The target was the putative Se/S carrier protein-like domain-containing protein of Bacillota, possibly a single domain of it: MGRVYLVFRSTHETLKAESVLAVAGLPCKVVVKPASIRLDCGLAVRTDPGQQDTALAALRQAGLEPRGVFNL

The starting binder was an antibody Fv: VH: QVQLVQSGAEVKKPGSSVKVSCKASGGTFDLALIHWVRQAPGQGLEWMGGILPINGETDYNQRFKGRVTITADESTSTAYMELSSLRSEDTAVYYCARHDLNLRGGELFVYWGQGTLVTVSS VL: DIVMTQTPLSLSVTPGQPASISCRSSQSLLEGNIPTFLHWYLQKPGQSPQLLIYFASRRASGVPDRFSGSGSGTDFTLKISRVEAEDVGVYYCMQSLDLPLTFGQGTKLEIK

In silico complex, binder last:
């Protein structure tokens, strides 16, 4: 199974996203963004594909929308 | 354990610049943020900015109006804060503080340096 | 900028008695089911600050359970159930919701 990468607009947004998912009990890890993802921010939040919709919903409730969602 | 060791105290004249170093030992700089916080004598804490050393991305407190520059050297696990156009009100203890990503659910500023006194006087 | 206001600014406590410190933010630090981006630090005399409480109510590692944090929205409280001599210092709240990160002005706790 692949991984889901959530890419945000800044390091600060990435930190907030990590915090939101951690408090919601959703597995995630901040990683260096895979080189194949061509966005400016150097970080991504990695989560499981089975958790993608739940993670995005939690983030939207916190006012956080990633710039992109990548399944790799 | 991770320790942050800062450069020694400095005495500077108004209008000059100071560059304070913060070296992490006992760990790596990988996914860690280094922040700078200052404290004037008898006063509270003021956040100056931070850096993600792995890619050099920075955020600054606009109150310093571009006088602060934060850099990092990942190869030596050292962050730097340079404050230019010094004024007497910049007399303060300057701290570096570290936040490790993916650790303890987002605890901020767990590790602090010992502080560096910068005195600006005529 | 989010302004953090602490009360009281100074507090003198008999050992063994409780203490309570309030922190108010100029805008809500809580929206929906997100973490409350509010943290507490203690700076003991002559030392660097140390983290006590994060996300309003979670104790940092090694912090005694006599310290507790509570609150949401704009109003937050740090409580010490039984003050000990080693608790002397200045307590700061800090918000991490938005940049710039901002601290309250501090509350000095002394033993009387």
């Amino acid at each position: 199974m692949g991984r889901v990468y959530l890419v945000f607009r800044s390091t600060h947004e990435t930190l907030k996203a990590e915090s939101v998912l951690a408090v919601a009990g959703l597995p995630c890890k901040v990683v260096v963004k895979p080189a194949s993802i061509r966005l400016d921010c150097g970080l991504a939040v990695r989560t499981d594909p089975g958790q993608q919709d739940t993670a995005l919903a939690a983030l939207r409730q916190a006012g956080l929308e990633p710039r992109g969602v990548f399944n790799l | 354990q991770v320790q942050l060791v800062q450069s020694g105290a400095e005495v500077k004249k108004p209008g000059s610049s100071v560059k304070v170093s913060c070296k992490a030992s006992g760990g790596t700089f990988d996914l860690a943020l280094i922040h700078w916080v200052r404290q004037a004598p008898g006063q509270g804490l003021e956040w100056m900015g931070g850096i993600l050393p792995i890619n050099g991305e920075t955020d600054y407190n606009q109150r310093f109006k571009g006088r602060v520059t934060i850099t990092a050297d990942e190869s030596t696990s050292t962050a730097y804060m340079e404050l230019s156009s010094l004024r007497s009100e910049d007399t303060a203890v300057y701290y570096c503080a570290r936040h490790d990503l993916n650790l303890r659910g987002g605890e901020l500023f767990v590790y602090w340096g010992q502080g560096t006194l910068v005195t600006v006087s005529s | 900028d989010i302004v953090m206001t602490q009360t009281p600014l100074s507090l003198s406590v008999t050992p063994g008695q409780p203490a309570s410190i309030s922190c108010r933010s100029s805008q809500s630090l809580l929206e929906g089911n997100i973490p409350t981006f509010l943290h507490w630090y203690l700076q003991k005399p002559g030392q660097s600050p140390q983290l006590l409480i994060y996300f309003a109510s979670r104790r940092a590692s090694g912090v005694p359970d006599r310290f507790s944090g509570s609150g949401s929205g704009t109003d937050f409280t740090l409580k010490i159930s039984r003050v000990e001599a080693e608790d002397v210092g200045v307590y700061y709240c800090m918000q991490s919701l938005d940049l710039p990160l901002t601290f309250g002005q501090g509350t000095k706790l002394e033993i009387k």

All structures and binding effects described here were predicted by computation, and none was measured in a laboratory. Heavy- and light-chain residues carry the prefixes H: and L: and are numbered sequentially along each chain. Residues without a prefix belong to the target.

The site combined a helical surface with neighbouring strands. H:Leu33 lay against helical Thr11 and Leu15, and H:Glu57 hydrogen-bonded to Thr11. Toward the strands, H:Leu52 met Leu43, H:Leu101 spanned Leu15 and Val30, and H:Asn102 engaged Glu18, Lys29 and Val30. The light chain followed the helical surface from His12 to Val23, with a salt bridge between L:Asp98 and Lys16, and reached across to Gln61 and Ala62.

## Design 1: H:Asn55, H:Asn102 and L:Ile34

When H:p.Asn55Leu, H:p.Asn102Tyr and L:p.Ile34Leu were introduced, the predicted verdict for binding was impairment. H:Leu55 settled against Gly42 and Leu43, while L:Leu34 kept Ala62 and exchanged Gln61 for Leu64. H:Tyr102, however, only grazed Lys29 and lacked the asparagine's hydrogen bonds, and H:Glu57 lost its bond to the Thr11 backbone. The polar losses may have outweighed the new packing, although no mutation could be blamed individually. The starting binder remained the current lead.

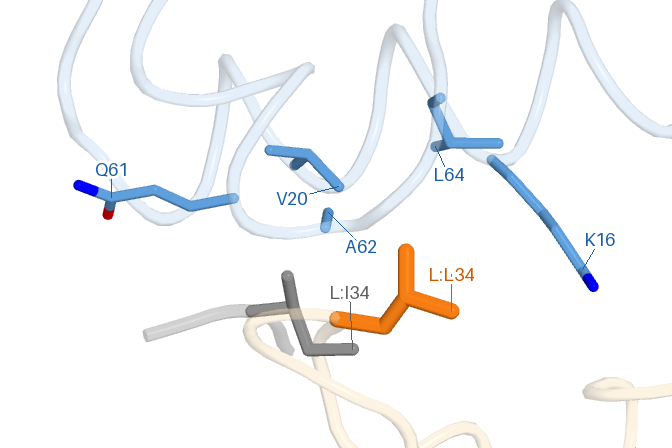
L:p.Ile34Leu near Gln61, Ala62 and Leu64, with the old side chain gray, the new one orange and target residues blue. The close-ups each come from a single predicted structure, whose polar contacts are dashed; the discussion ignores those that don't recur across predictions.

## Design 2: L:Leu99

The annotation for L:p.Leu99Ser read: predicted to be a far worse binder. This CDR-L3 leucine had rested against His12, and the serine variant could not be placed reliably on the target. A short polar side chain plausibly offered too little surface to cover the histidine ring.

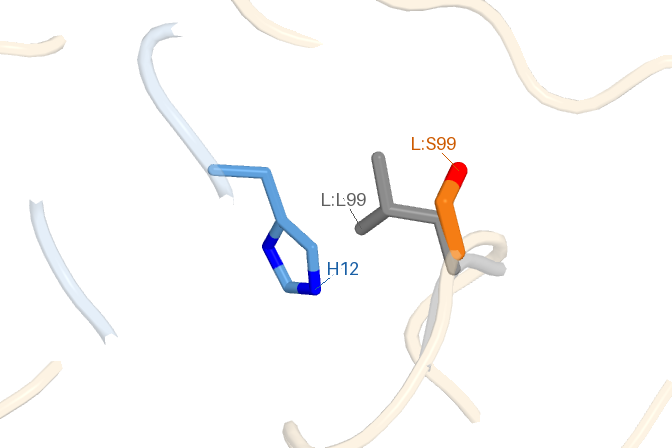
L:p.Leu99Ser beside His12.

## Design 3: L:Phe37

Consider L:p.Phe37Ser, which worsened predicted binding. The CDR-L1 phenylalanine had covered Lys16 and Ser19, whereas serine made no lasting contact, and L:Phe55 also parted from Val23. New contacts of H:Leu101 with Leu43 and L:Asn33 with Gln61 apparently did not replace a broad ring lying against the helix.

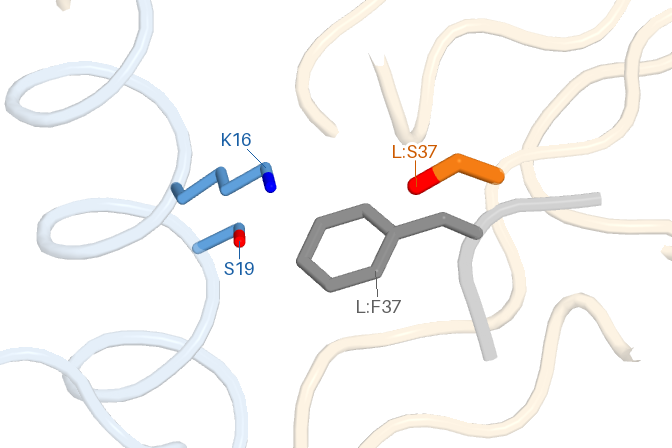
L:p.Phe37Ser with Lys16 and Ser19.

## Design 4: H:Leu33, H:Leu52 and L:Leu99

The binder carrying H:p.Leu33Thr, H:p.Leu52Tyr and L:p.Leu99Asn was computed to underperform the current lead by a wide margin. The leucines had supplied nonpolar surface to Thr11 and Leu15, to Leu43 and to His12, respectively. No dependable model of the new complex emerged, so the effects of added polarity and of the bulkier tyrosine could not be separated.

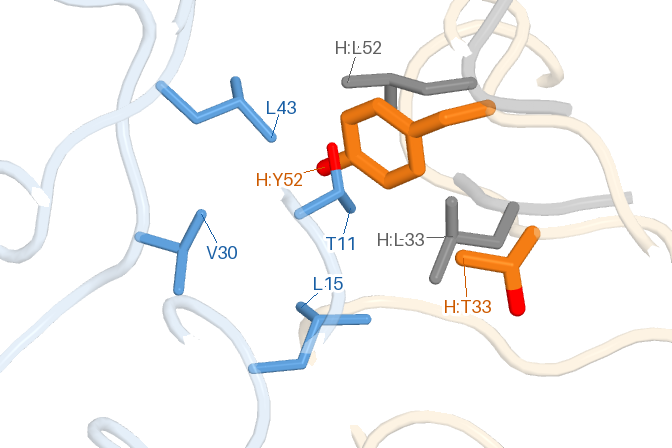
H:p.Leu52Tyr and H:p.Leu33Thr among Thr11, Leu15, Val30 and Leu43.

## Design 5: H:Ile54, L:Pro35 and L:Phe55

For the modelled complex, H:p.Ile54Tyr, L:p.Pro35Trp and L:p.Phe55Tyr together were an affinity-reducing change. H:Ile54 had brushed Val32, L:Pro35 had fitted against Ser19, Val20 and Val23, and L:Phe55 had shared Ser19 and Val23. Every replacement was larger, which suggested crowding, but the variant's placement was too uncertain to confirm it.

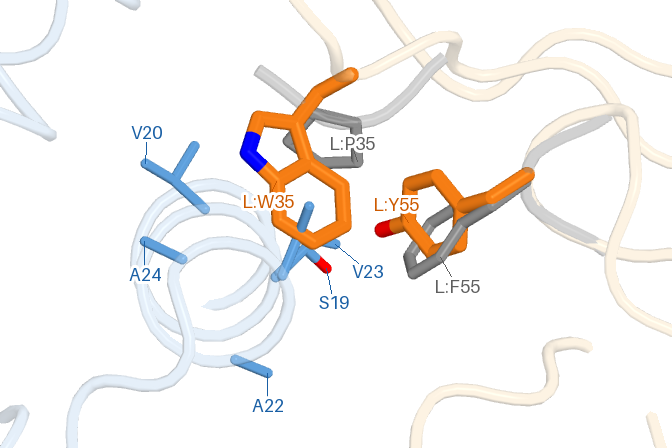
L:p.Pro35Trp and L:p.Phe55Tyr near Ser19, Val20 and Val23, with the variant laid onto the earlier design's pose.

## Design 6: H:Leu33, H:Glu57 and L:Leu99

The combined effect of H:p.Leu33Val, H:p.Glu57Tyr and L:p.Leu99Tyr was to lower predicted affinity sharply. The original residues had gathered around Thr11, His12 and Leu15, and their successors' contacts could not be established. Shortening one side chain while adding two rings may have spoiled the fit to this stretch of helix.

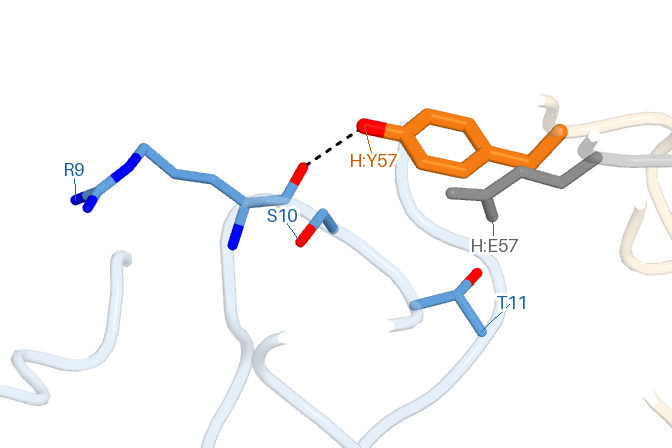
H:p.Glu57Tyr beside Arg9, Ser10 and Thr11.

## Design 7: H:Asn102

With H:p.Asn102Ser, the predicted verdict was essentially no change. The CDR-H3 asparagine had lain against Lys29 and Val30, hydrogen-bonding to the Val30 backbone and, through its own backbone, to Glu18. Serine held none of these steadily, and the salt bridge from L:Asp98 to Lys16 also disappeared. The contacts did not explain why this cost so little. The mutation was not carried forward.

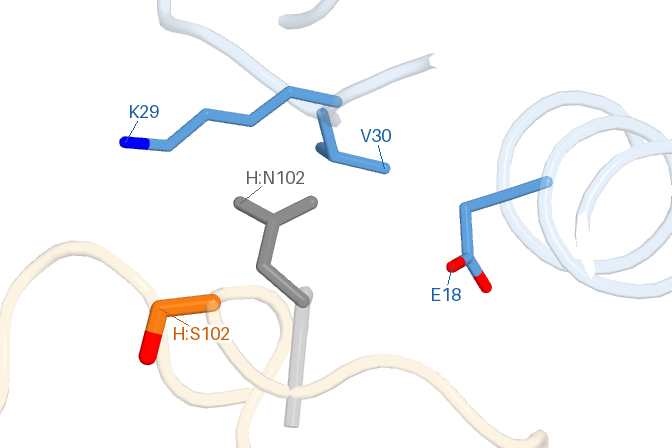
H:p.Asn102Ser with Glu18, Lys29 and Val30.

## Design 8: H:Glu57

H:p.Glu57Leu was annotated as a predicted better binder. The CDR-H2 glutamate had hydrogen-bonded to Thr11 and its backbone, whereas leucine only skimmed Thr11 and Cys41. The gain was not evident from these contacts. One possibility was that the hydrogen bonds had not repaid the cost of stripping water from a carboxylate. This design became the current lead.

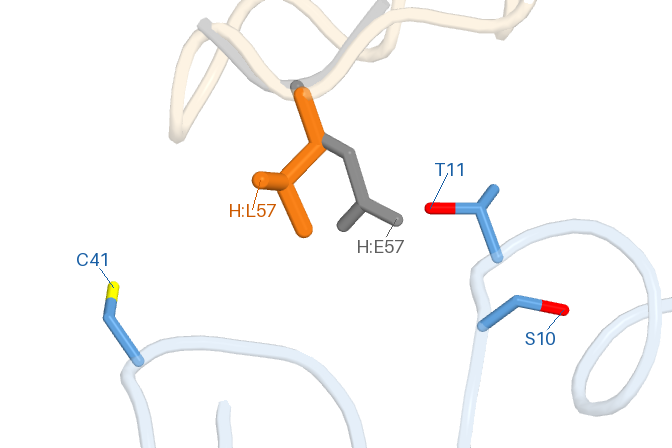
H:p.Glu57Leu near Ser10, Thr11 and Cys41.

## Design 9: L:Glu31

Next came L:p.Glu31Leu, which worsened computed binding. The CDR-L1 glutamate had had no stable partner, while leucine reached Lys16, Val20, Ala62 and Leu64. At the same time, L:Ile34 left Gln61 and Ala62 for Val23. The new packing thus came with a rearrangement of the loop's contacts, which may have cancelled its benefit in this background.

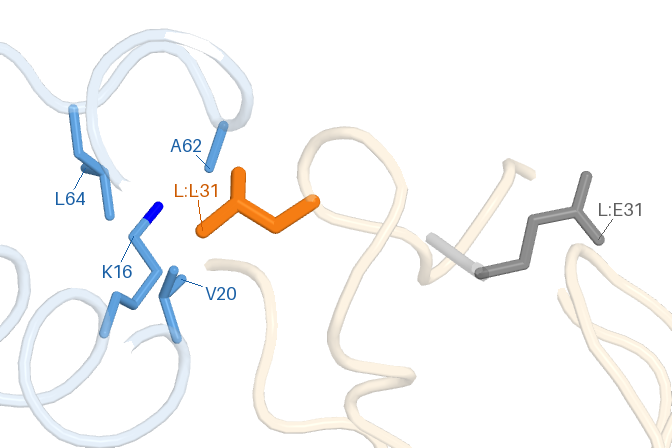
L:p.Glu31Leu among Lys16, Val20, Ala62 and Leu64, with the old binder laid onto the new pose.

## Design 10: H:Asn102

Carrying H:p.Asn102Glu, the binder fell short of the current lead in predicted binding. Glutamate kept none of the asparagine's contacts with Glu18, Lys29 and Val30. H:Arg104 gained Glu18 and the Cys28 backbone, and H:Glu107 bonded to His12, but H:His99 lost Leu15 and L:Ser96 lost its backbone bond to His12. A longer, negative side chain near Glu18 may have unsettled CDR-H3.

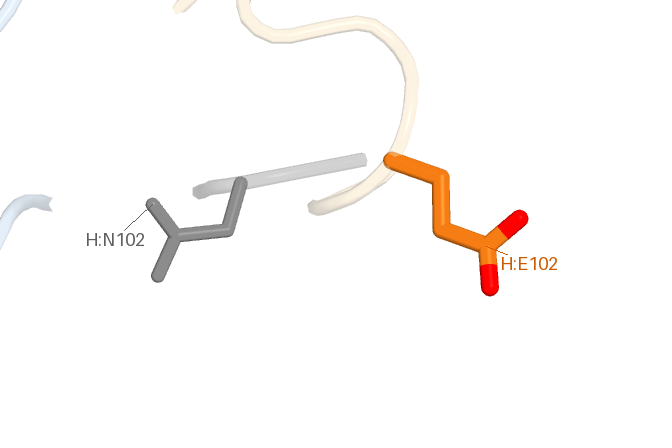
H:p.Asn102Glu, with the old binder laid onto the new pose and no target residue near enough to draw.

## Design 11: L:Pro35

In the modelled complex, L:p.Pro35Leu was a strongly affinity-reducing change. Leucine retained the proline's contacts with Ser19 and Val23 but lost Val20. L:Glu31 met Ala62 and took over the Lys16 salt bridge from L:Asp98. The longer side chain seemed to fit poorly against the helix, shifting the light chain's contacts around it.

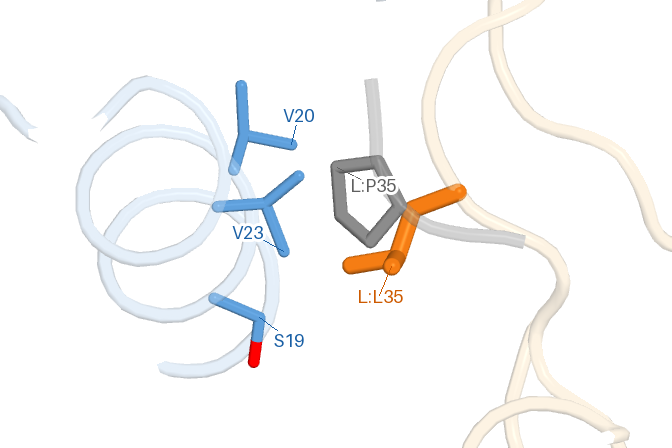
L:p.Pro35Leu with Ser19, Val20 and Val23.

## Design 12: H:Leu33

What H:p.Leu33Phe did was lower the expected affinity. The CDR-H1 leucine had touched both Thr11 and Leu15, while phenylalanine kept only Thr11. Since both side chains are hydrophobic, shape was the likelier cause, with a flat ring less able to nestle against Leu15.

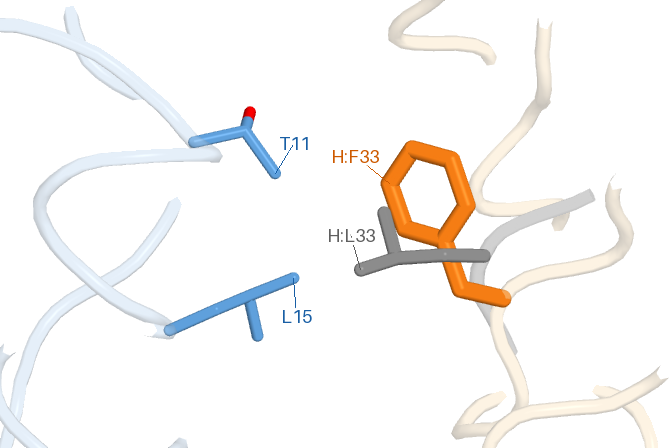
H:p.Leu33Phe beside Thr11 and Leu15.

## Design 13: H:Leu101, L:Leu30 and L:Phe55

When H:p.Leu101Ile, L:p.Leu30Tyr and L:p.Phe55Tyr were introduced, the computed verdict was severe impairment. In the current lead, H:Leu101 lay against Val30 and Leu43, L:Leu30 against Ala62, and L:Phe55 against Ser19 and Val23. The variant gave no trustworthy binding geometry. Altered branching, extra bulk or new hydroxyl groups could each have disturbed these largely nonpolar contacts.

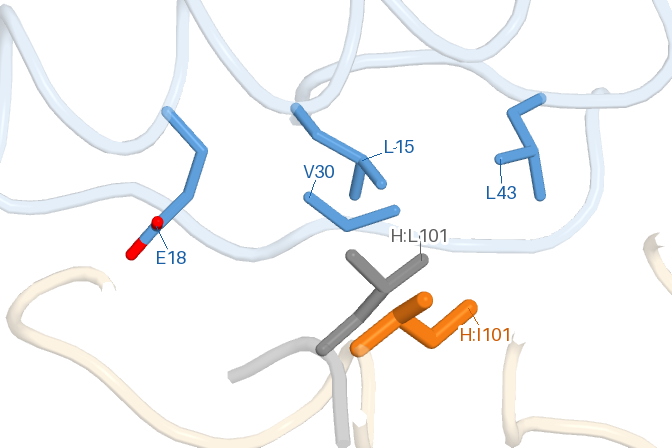
H:p.Leu101Ile among Leu15, Glu18, Val30 and Leu43.

## Design 14: H:Leu101, L:Leu30 and L:Asn33

The annotation for H:p.Leu101Trp, L:p.Leu30Met and L:p.Asn33Asp read: expected to be a much poorer binder. The same two leucines were replaced, along with an asparagine that had lightly touched Val23, and the new contacts were again unresolved. Tryptophan may have been too large for the space by Val30 and Leu43, but its effect was not isolated.

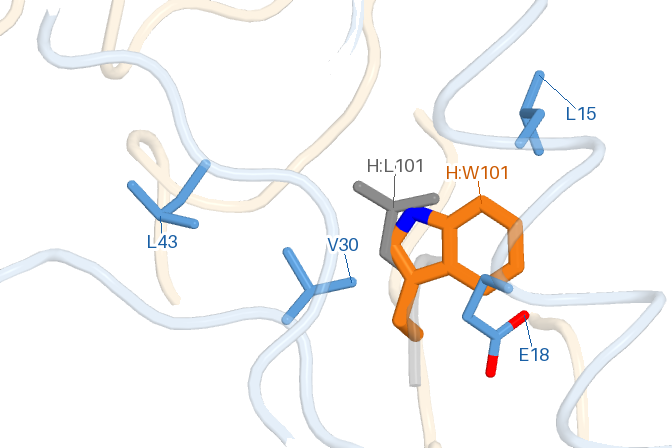
H:p.Leu101Trp among Leu15, Glu18, Val30 and Leu43.

## Design 15: H:Ala32, H:Leu57 and L:Glu31

Consider H:p.Ala32Tyr, H:p.Leu57Glu and L:p.Glu31Leu, which together improved predicted binding. H:Tyr32, like the alanine, made no persistent target contact, but its neighbour H:Leu31 gained Val30 and Val31. The restored H:Glu57 replaced the leucine's glancing contacts with a hydrogen bond to Thr11. L:Leu31 met Lys16, Ala62 and Leu64, and L:Ile34 again traded Gln61 and Ala62 for Val23.

Taken singly, L:Leu31 had been unfavourable and H:Glu57 had ranked below leucine. The gain therefore suggested an indirect effect of the tyrosine or cooperation among the mutations. All three passed into the current lead.

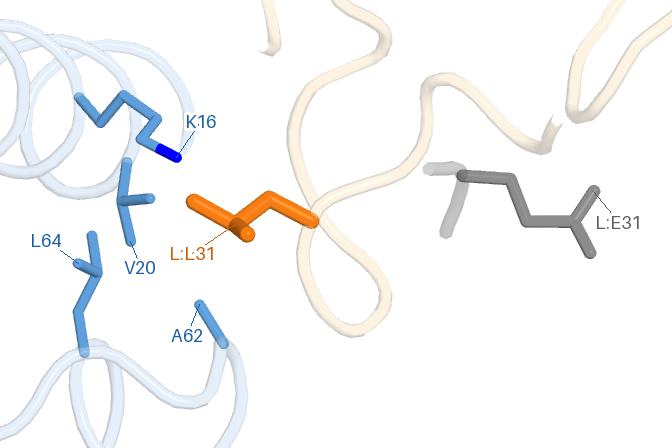
L:p.Glu31Leu near Lys16, Val20, Ala62 and Leu64, with the old binder laid onto the new pose.

## Design 16: H:Asn102

The binder bearing H:p.Asn102Gly was predicted to underperform the current lead. The position's contacts with Glu18, Lys29 and Val30 vanished. H:Leu31 gained Val32 and Leu43, but H:Ile54 lost Val32 and L:Ser96 lost its backbone bond to His12. Because serine had shed the same direct contacts without a clear penalty, the cost here may have come from a more flexible loop or from the losses elsewhere.

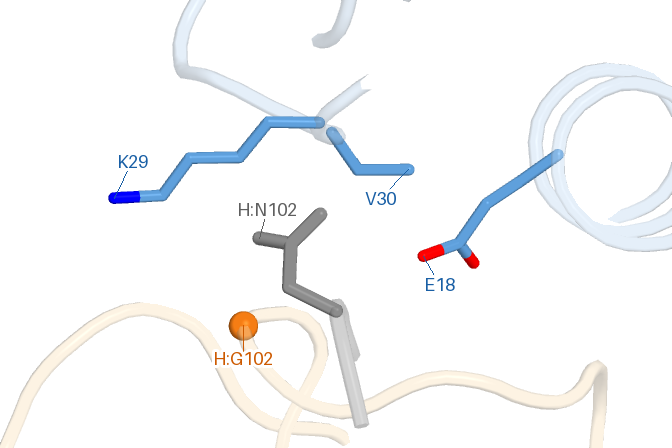
H:p.Asn102Gly with Glu18, Lys29 and Val30.

## Design 17: L:Pro35

For the modelled complex, L:p.Pro35Val was a strongly affinity-enhancing change. Valine lay against Val20 and Val23, just as proline had in the current lead. Nearby, L:Gly32 gained a backbone hydrogen bond to Gln61 and L:Leu31 released Lys16. Compact valine may have preserved the fit to Val20, which leucine had lost in an earlier background, while freeing the loop from proline's ring constraint. The mutation was carried forward.

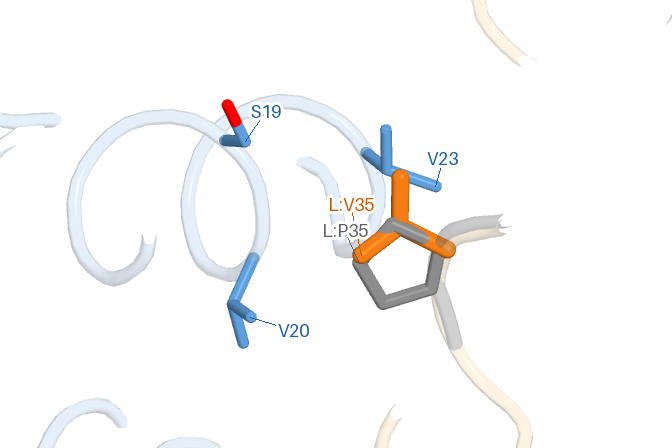
L:p.Pro35Val with Ser19, Val20 and Val23.

## Design 18: H:Leu103

The effect of H:p.Leu103Ser was to leave predicted affinity about the same. Both side chains only grazed Glu18, consistent with a peripheral position in CDR-H3, although H:Leu101 lost its contact with Val30. The current lead was retained.

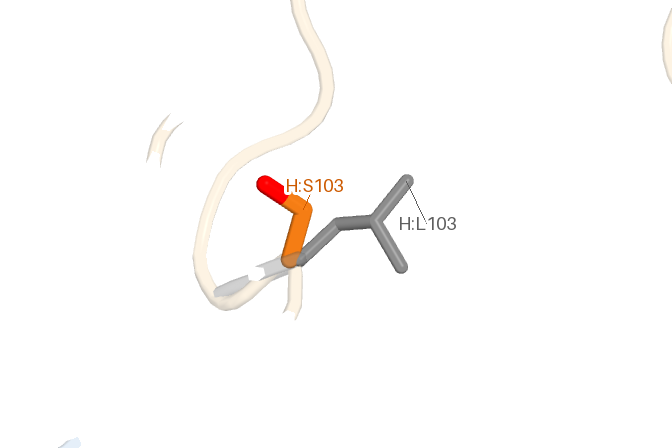
H:p.Leu103Ser, with no target residue near enough to draw.

## The resulting interface

Design 17 was the best overall and was predicted to bind far better than the start. It differed by H:p.Ala32Tyr, L:p.Glu31Leu and L:p.Pro35Val: VH: QVQLVQSGAEVKKPGSSVKVSCKASGGTFDLYLIHWVRQAPGQGLEWMGGILPINGETDYNQRFKGRVTITADESTSTAYMELSSLRSEDTAVYYCARHDLNLRGGELFVYWGQGTLVTVSS VL: DIVMTQTPLSLSVTPGQPASISCRSSQSLLLGNIVTFLHWYLQKPGQSPQLLIYFASRRASGVPDRFSGSGSGTDFTLKISRVEAEDVGVYYCMQSLDLPLTFGQGTKLEIK

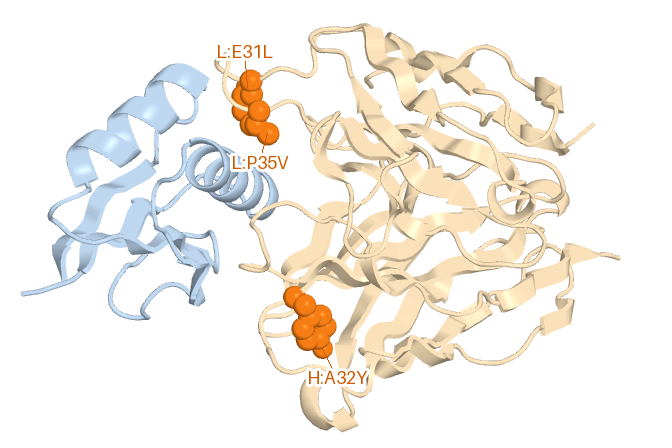
The whole final complex, with the target pale blue, the binder pale orange and side chains that differ from the start as orange spheres.

The predictions favoured aliphatic side chains of moderate size over much of this site. H:Leu33 covered Thr11 and Leu15, while H:Leu31, H:Leu52, H:Ile54 and H:Leu101 covered the strand surface of Val30 to Val32 and Leu43. On the light chain, they favoured compact L:Val35 against Val20 and Val23, aromatic L:Phe37 over Lys16 and Ser19, and nonpolar L:Leu99 at His12, with L:Ile34 and L:Phe55 completing the packing. L:Leu31 and H:Tyr32 were favoured only as part of a combination.

Polar contacts from H:Glu57, H:Asn102 and L:Asp98, and from the backbones of L:Gly32 and L:Leu97, accompanied this packing, but not all appeared essential. In the starting background, leucine improved on H:Glu57 and serine matched H:Asn102, a position that seemed to prefer a small, neutral, polar side chain to glutamate or glycine.

The predictions argued against serine in place of L:Phe37 or L:Leu99, phenylalanine in place of H:Leu33, and leucine in place of L:Pro35. They also disfavoured every design that replaced several packing residues at once.